Researcher: The target is the N-terminal part of YpqP, a Bacillus capsular polysaccharide biosynthesis enzyme.

Target sequence: MPKQQAVELKPFFHDKTVLVTGGTGSIGSQIVKRLLLLTPKEVIVFSKDDSKQYVMKQKYADEKRLSFVLGDVRDYRRVNQVMKGVDIVFHAAALKQVPTCEDHPFEAIQTNLIGGQNVAEAALLQEVTHVINISTDKTVFLDMNDKTNKKKGLF

Starting minibinder: EKKLPRFDDKGFDIILTLWSRKNNTIVTVHISNEEEIEEKLKKMSPSAKKLAEFFLEVLEEEE

Computed backbone of the complex, before any changes:
């Protein structure tokens, strides 16, 4: 078996157009930074905060592969437009819990947020090959149940 | 050594959900559970595995 799974990220992203929703946020900006160390064709930041985009544009002023699109993932038309020609999507604008829908593959992409549904539907309509959704597990039940104890989970 | 937060205040985990068009399958992984990550990555396509590995490196990067 080749070892490419552990070390061969550069060929995977080479010449790809990568969309990062929430790309000005904490996680999203780190994804962008890491992608630019590789050889993508283009990295597109999609986010709604124009002030954060302005700051990021200044930081990356010489980076010709990086582009910025203002928009909100809750706006399906806008999401669909920005996804045209995109190969890979990192959806980092999801801030809600992703439920345990492992038995429902496509529906798990659609869970929790109107934005996640828009991204999933646009990705299916366009020729996106991969979607990576990043969210947080804000399991309020676990927090309320045991704020002083270790995480026991519901399992 | 800087890491993106897992929101490790006892109530939050980062959840990675991976979809690939070729397989049309979903893998959902809690980042705090390395055994779960390894088990589920073995079942997904090589390309989805590379994406998961890329994201794990993002979480380990110092800023």
């Amino acid at each position: 078996m080749p070892k490419q799974q552990a070390v061969e990220l550069k060929p995977f992203f080479h010449d790809k157009t990568v969309l990062v929703t929430g790309g000005t946020g904490s996680i999203g900006s780190q994804i962008v930074k890491r992608l630019l160390l590789l050889t993508p064709k283009e990295v597109i930041v999609f986010s709604k905060d124009d002030s954060k985009q302005y700051v990021m544009k200044q930081k990356y002023a010489d980076e010709k592969r990086l582009s910025f699109v203002l928009g909100d993932v809750r706006d399906y038309r806008r999401v669909n437009q920005v996804m045209k020609g995109v190969d890979i999507v990192f959806h980092a604008a999801a801030l809600k819990q992703v439920p345990t829908c492992e038995d429902h593959p496509f529906e798990a992409i659609q869970t929790n947020l109107i934005g996640g549904q828009n991204v999933a539907e646009a990705a299916l309509l366009q020729e996106v090959t991969h979607v990576i959704n990043i969210s947080t597990d804000k399991t309020v039940f676990l927090d309320m149940n045991d704020k002083t104890n270790k995480k026991k989970g519901l399992f | 050594e800087k890491k993106l937060p897992r929101f490790d205040d006892k109530g939050f985990d980062i959840i990675l959900t991976l979809w690939s068009r070729k397989n049309n399958t979903i893998v959902t992984v809690h980042i705090s559970n390395e055994e779960e990550i390894e088990e589920k990555l073995k079942k997904m396509s090589p390309s989805a595995k590379k994406l998961a590995e890329f994201f794990l490196e993002v979480l380990e990067e110092e800023e």

Modeller: Every structure and effect on binding here is a computed prediction, presumably a reasonable guess, but not a measurement.

Researcher: What is the predicted binding consequence of the binder edits K2E, H30D and A48L?

Modeller: Improvement. The binder's L48, in helix 2, grazes target H130, where alanine had no lasting contact. Binder position 30 gives up a faint contact with target D137, and loop position 2 stays unengaged. The pose shifts, bringing binder F12 against target T136 and parting binder D13 from target D137. That costs a backbone hydrogen bond but separates like charges, which may help. No single edit can take the credit, and all three enter the running best.

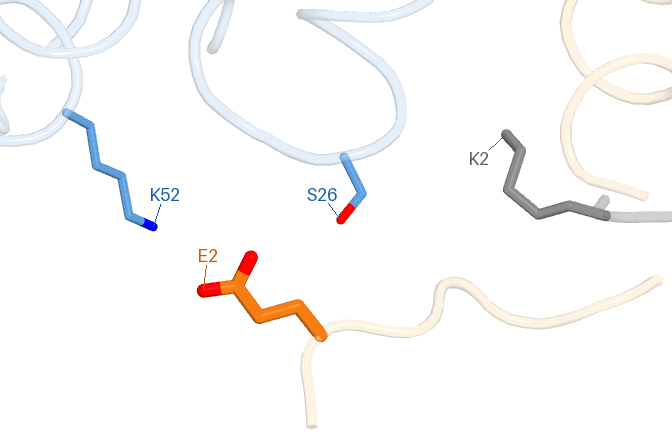
K2E near target S26 and K52, with the old binder overlaid on the new pose, the old side chain gray, the new one orange and target residues blue. In every panel, a dashed line is a polar contact in that particular model; a bond that most other predictions lack is treated as absent in the text.

Researcher: Do I15T, L16A and E57I improve recognition of the target?

Modeller: No; predicted recognition is unaffected. In the binder's first strand, T15 keeps the backbone hydrogen bond to target S135, while the shorter A16 still meets target I132 but loses I134. In helix 2, I57 cannot form glutamate's salt bridge to target R34. The pose shifts and binder D13 regains its backbone bond to target D137, perhaps offsetting the losses. The edits are not kept.

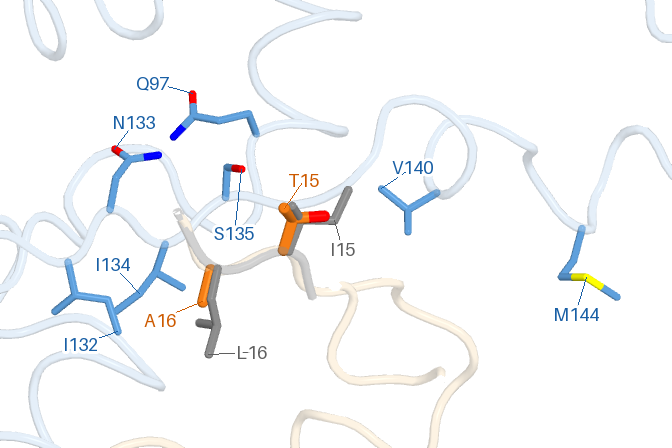
I15T and L16A with target residues including I132, N133, I134 and S135.

Researcher: Are I15V, T25E and T28A likely to harm binding?

Modeller: No, they are predicted to be neutral. Binder V15, branched like isoleucine and similarly suited to a strand, keeps the backbone bond to target S135 and rests against K138. Binder positions 25 and 28 have no lasting target contact before or after. The running best stands.

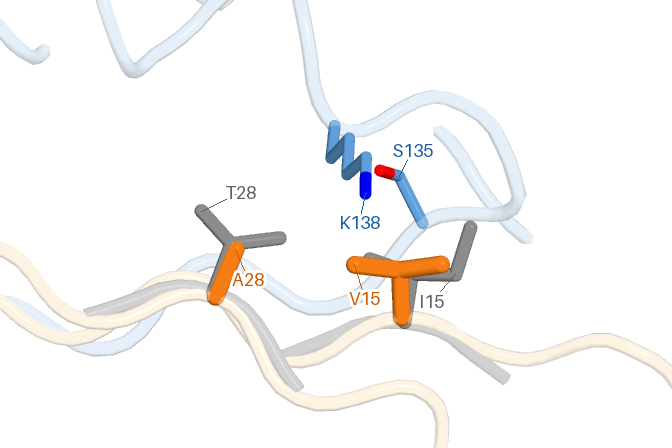
I15V and T28A with target S135 and K138, the old binder overlaid on the new pose.

Researcher: Does E62M hurt binding?

Modeller: No, it is predicted to help. Near the end of binder helix 2, glutamate lay against target Q30 alone, whereas methionine also reaches S26 and I27. A flexible, nonpolar side chain plausibly covers target I27 better than a charged one, extending the helix's hydrophobic face. E62M joins the running best.

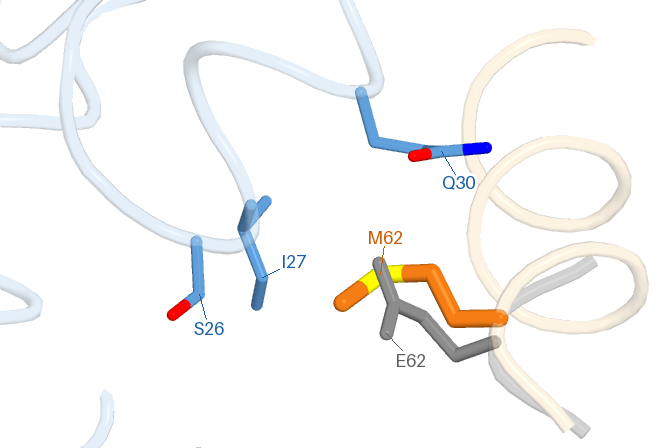
E62M with target S26, I27 and Q30.

Researcher: Do L16V, L18Q and K50M strengthen binding?

Modeller: No, predicted binding gets far weaker. In the running best, binder L16 and L18 lie against target I134 and I132 respectively, and binder K50 against target L9 and F12. The new design cannot be placed reliably, so its contacts are unknown. Polar glutamine may suit the hydrophobic target strand poorly, but the other edits could contribute. All are dropped.

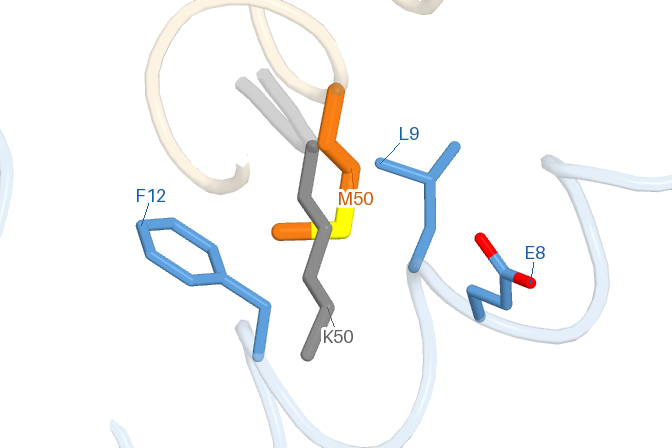
K50M with target E8, L9 and F12.

Researcher: Is K3P likely to strengthen binding?

Modeller: No, it is expected to be neutral. Lysine in this binder loop has no persistent partner, and proline only brushes target K96, apparently too lightly to matter. The edit is not kept.

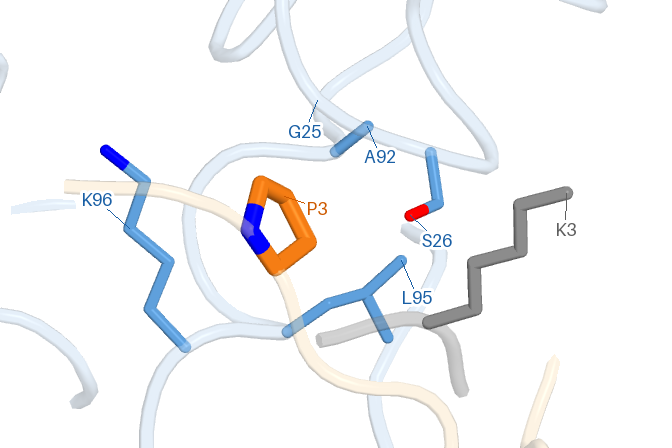
K3P with target residues including L95 and K96, the old binder overlaid on the new pose.

Researcher: Give me a verdict on the predicted effect of L18N on binding.

Modeller: Decline, and a large one. Binder L18 sat against target I132, but asparagine only skims target T129. The strand pairing also slips: binder I15 now bonds to the backbone of target N133 instead of S135, and binder L16 leaves target I134. Since this edit stands alone, it suggests that leucine's hydrophobic contact holds the strand in register, which a small polar side chain fails to do. The running best keeps leucine.

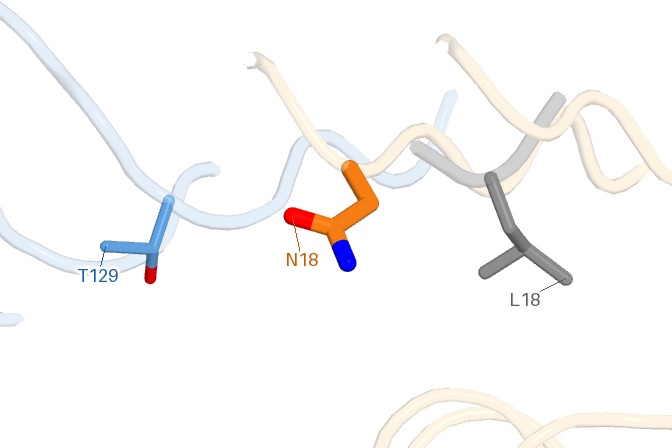
L18N with target T129, the old binder overlaid on the new pose.

Researcher: Do K50R, L51Y and F55W confer improved recognition?

Modeller: No, modelled recognition worsens greatly. On binder helix 2, R50 keeps lysine's contacts with target L9 and F12. Binder Y51 retains leucine's partners and adds target I88, I132 and a hydrogen bond to the backbone of F12. Binder W55 trades target I27 for F90 and I132, while binder S47 no longer nestles against target H130. These mostly richer contacts don't explain the result. The larger rings may crowd the interface, but no edit is isolated, and none is kept.

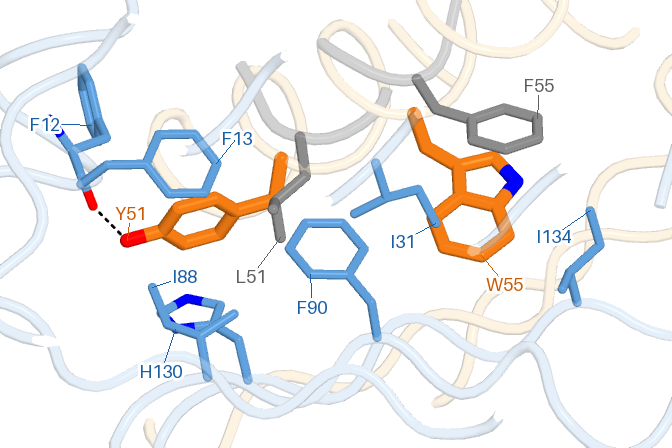
L51Y and F55W with target F12, F13, I31, I88, F90, H130 and I134.

Researcher: Are E2D, L18V and L48F likely to be harmful?

Modeller: Yes, they are predicted to be very harmful. Binder position 2 stays unengaged, F48 loses leucine's light touch on target H130, and V18 still meets target I132. Yet the pose shifts: binder L16 leaves target I134, and target H130 loses both its contact with binder S20 and its hydrogen bond with binder S47. Being hydrophobic may not suffice at position 18, where leucine's length could matter, though L48F might also be responsible. The running best is unchanged.

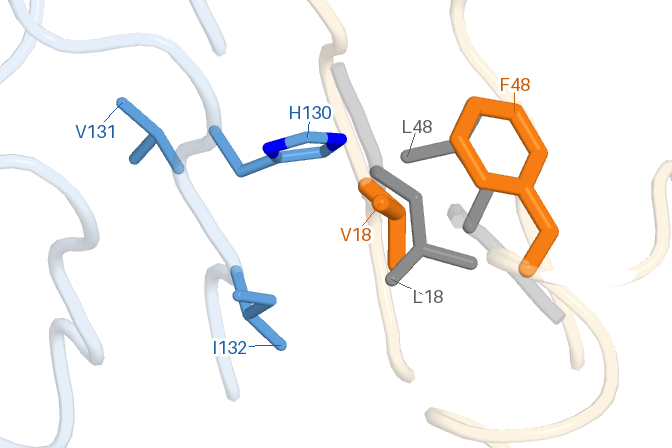
L18V and L48F with target H130, V131 and I132.

Researcher: Does E53K hurt binding?

Modeller: No, predicted binding is essentially unchanged. Either side chain at this binder helix position only grazes target Q5, so reversing the charge probably has little to disturb. Glutamate stays.

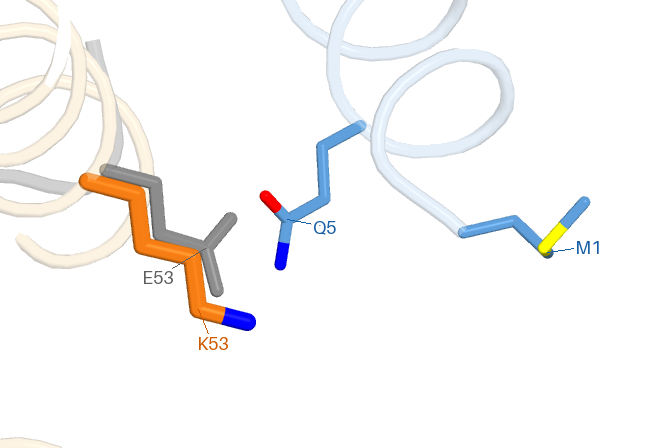
E53K with target M1 and Q5.

Researcher: Do S20H, T28R and E57K strengthen binding to the target?

Modeller: No, computed binding stays about the same. Binder H20 lies against target H130 as serine did, and binder R28 newly brushes target D137, K138 and F141. Binder K57 exchanges target P2 for M1 and loses the salt bridge to R34, whose charge it now shares. Binder W19 and R21 both gain and lose contacts, so the changes may balance. None is carried forward.

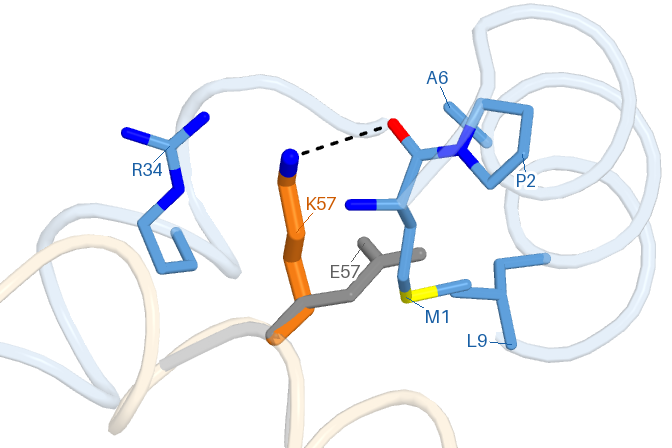
E57K with target M1, P2, A6, L9 and R34.

Researcher: Is I26Q likely to strengthen binding?

Modeller: No, the prediction is neutral. Isoleucine in this binder loop leans on target N145. Glutamine instead meets target D143 and hydrogen-bonds to the backbones of L142 and M144, while binder W19 and N24 form bonds to target N145. Such polar bonds may only repay the cost of giving up water. The edit is not kept.

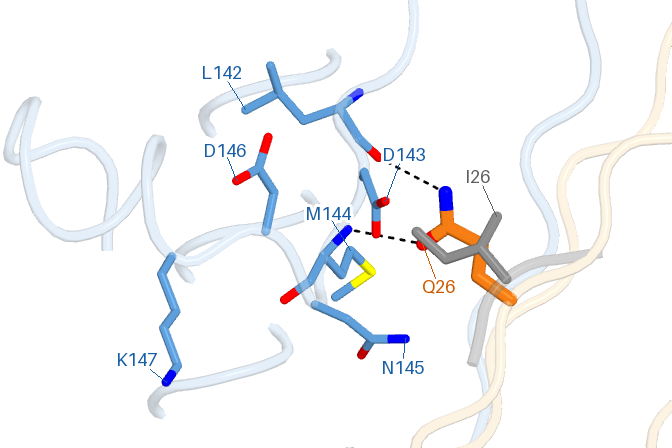
I26Q with target residues L142 through K147.

Researcher: What binding consequence is predicted for F54L?

Modeller: None. Leucine on binder helix 2 keeps contact with target F13, R34, L35 and F90, though it no longer reaches L9 or L38. It seems to fill enough of this largely hydrophobic pocket that an aromatic ring is optional. The running best retains F54.

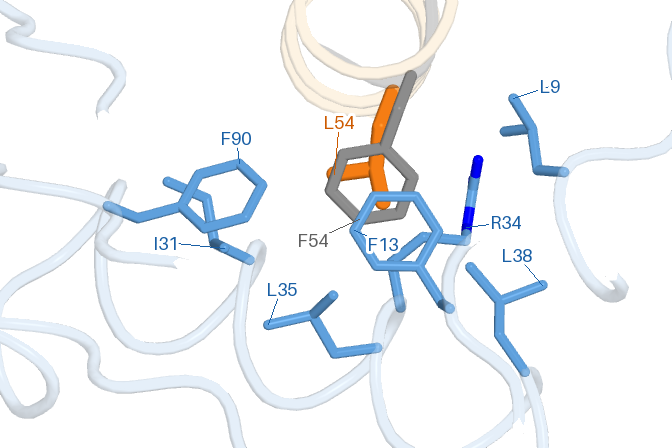
F54L with target L9, F13, I31, R34, L35, L38 and F90.

Researcher: Does I15V alone improve recognition?

Modeller: No; modelled recognition is unaffected. Valine preserves both the backbone bond to target S135 and the contact with K138, and binder P5 comes against target T136. Isoleucine's extra carbon appears dispensable, but the running best stays as it is.

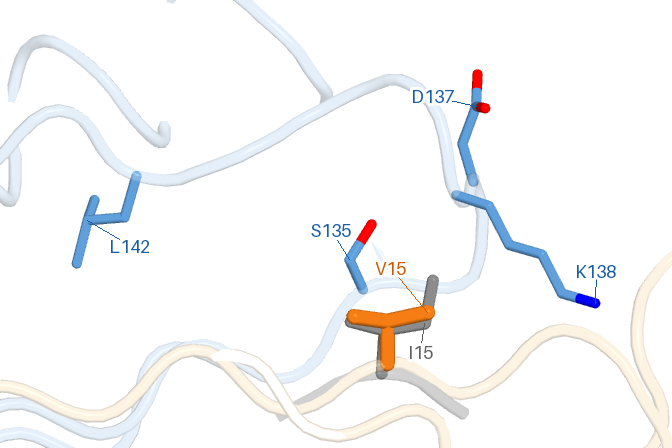
I15V with target S135, D137, K138 and L142.

Researcher: Is E57Q likely to harm binding?

Modeller: No, it is expected to be neutral. Binder E57 touches target P2 and forms a salt bridge with R34. Uncharged glutamine, in a shifted pose, only skims target Q5, A6, L9 and R34. Together with the isoleucine and lysine designs, this suggests the bridge adds little, perhaps because binder E61 also pairs with target R34. The edit is not adopted.

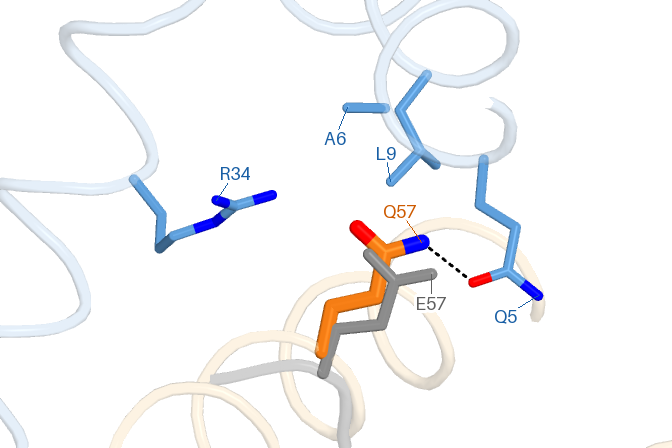
E57Q with target Q5, A6, L9 and R34, the old binder overlaid on the new pose.

Researcher: Does I26V hurt binding?

Modeller: No, computed binding hardly changes. The shorter valine loses isoleucine's contact with target N145. As glutamine was also neutral, this binder loop position probably contributes little. Isoleucine stays.

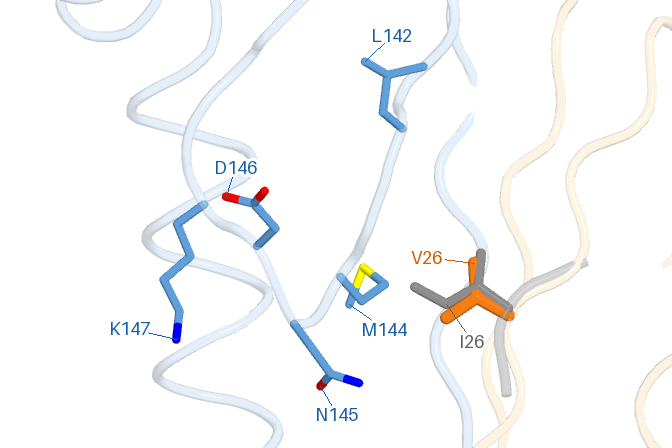
I26V with target L142, M144, N145, D146 and K147.

Researcher: Does L4G strengthen binding?

Modeller: No, predicted binding stays about the same. Neither leucine nor glycine in this binder loop holds any contact with the target, so removing the side chain presumably costs the interface nothing. The edit is not kept.

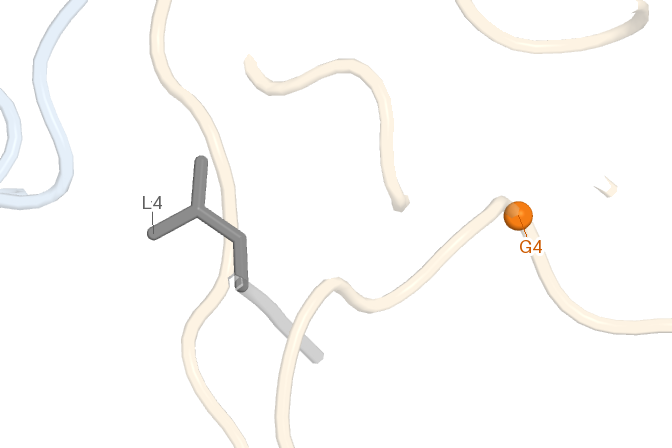
L4G with the old binder overlaid on the new pose and no target residue near enough to draw.

Researcher: Which design is best overall?

Modeller: The one carrying K2E, H30D, A48L and E62M. It is predicted to bind far better than the start, with a confidently modelled interface.

Its sequence: EEKLPRFDDKGFDIILTLWSRKNNTIVTVDISNEEEIEEKLKKMSPSLKKLAEFFLEVLEEME

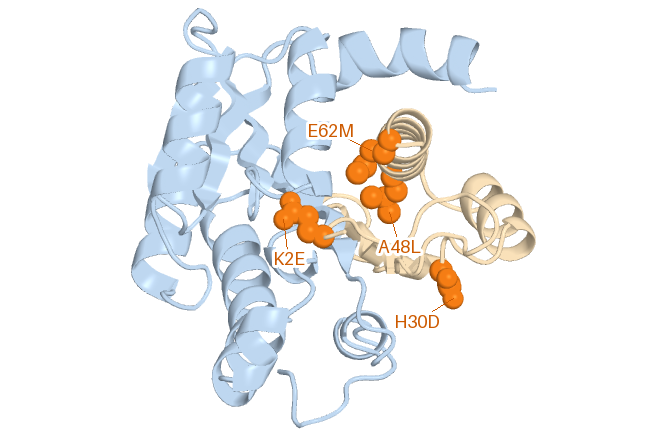
The whole final complex, with the target pale blue, the binder pale orange and side chains that differ from the start as orange spheres.

Researcher: What does this target want from a binder?

Modeller: The predictions favor a paired strand beside a helix with a hydrophobic face. Binder I15, T17, W19 and R21 make backbone bonds to target S135, N133, V131 and T129 respectively, and the arginine also bonds to the target backbone around L124. Leucine is favored at binder position 18, against target I132. Every design replacing it fares far worse, although only asparagine is tested alone.

On the helix, binder S47 hydrogen-bonds to target H130, while nonpolar L51, F54, F55 and V58 cover the target surface around F12, F13, I27, I31 and F90. Leucine serves about as well at binder position 54. Methionine at 62, reaching target I27, is the one gain traceable to a single edit, whereas binder E2, D30 and L48 are supported only as a group.

The predictions argue against a polar residue at binder position 18, and against the combination that enlarges positions 50, 51 and 55. Binder positions 3, 4, 15, 26, 53 and 57 tolerate the substitutions tried, and extra contacts or hydrogen bonds do not by themselves mean better predicted binding.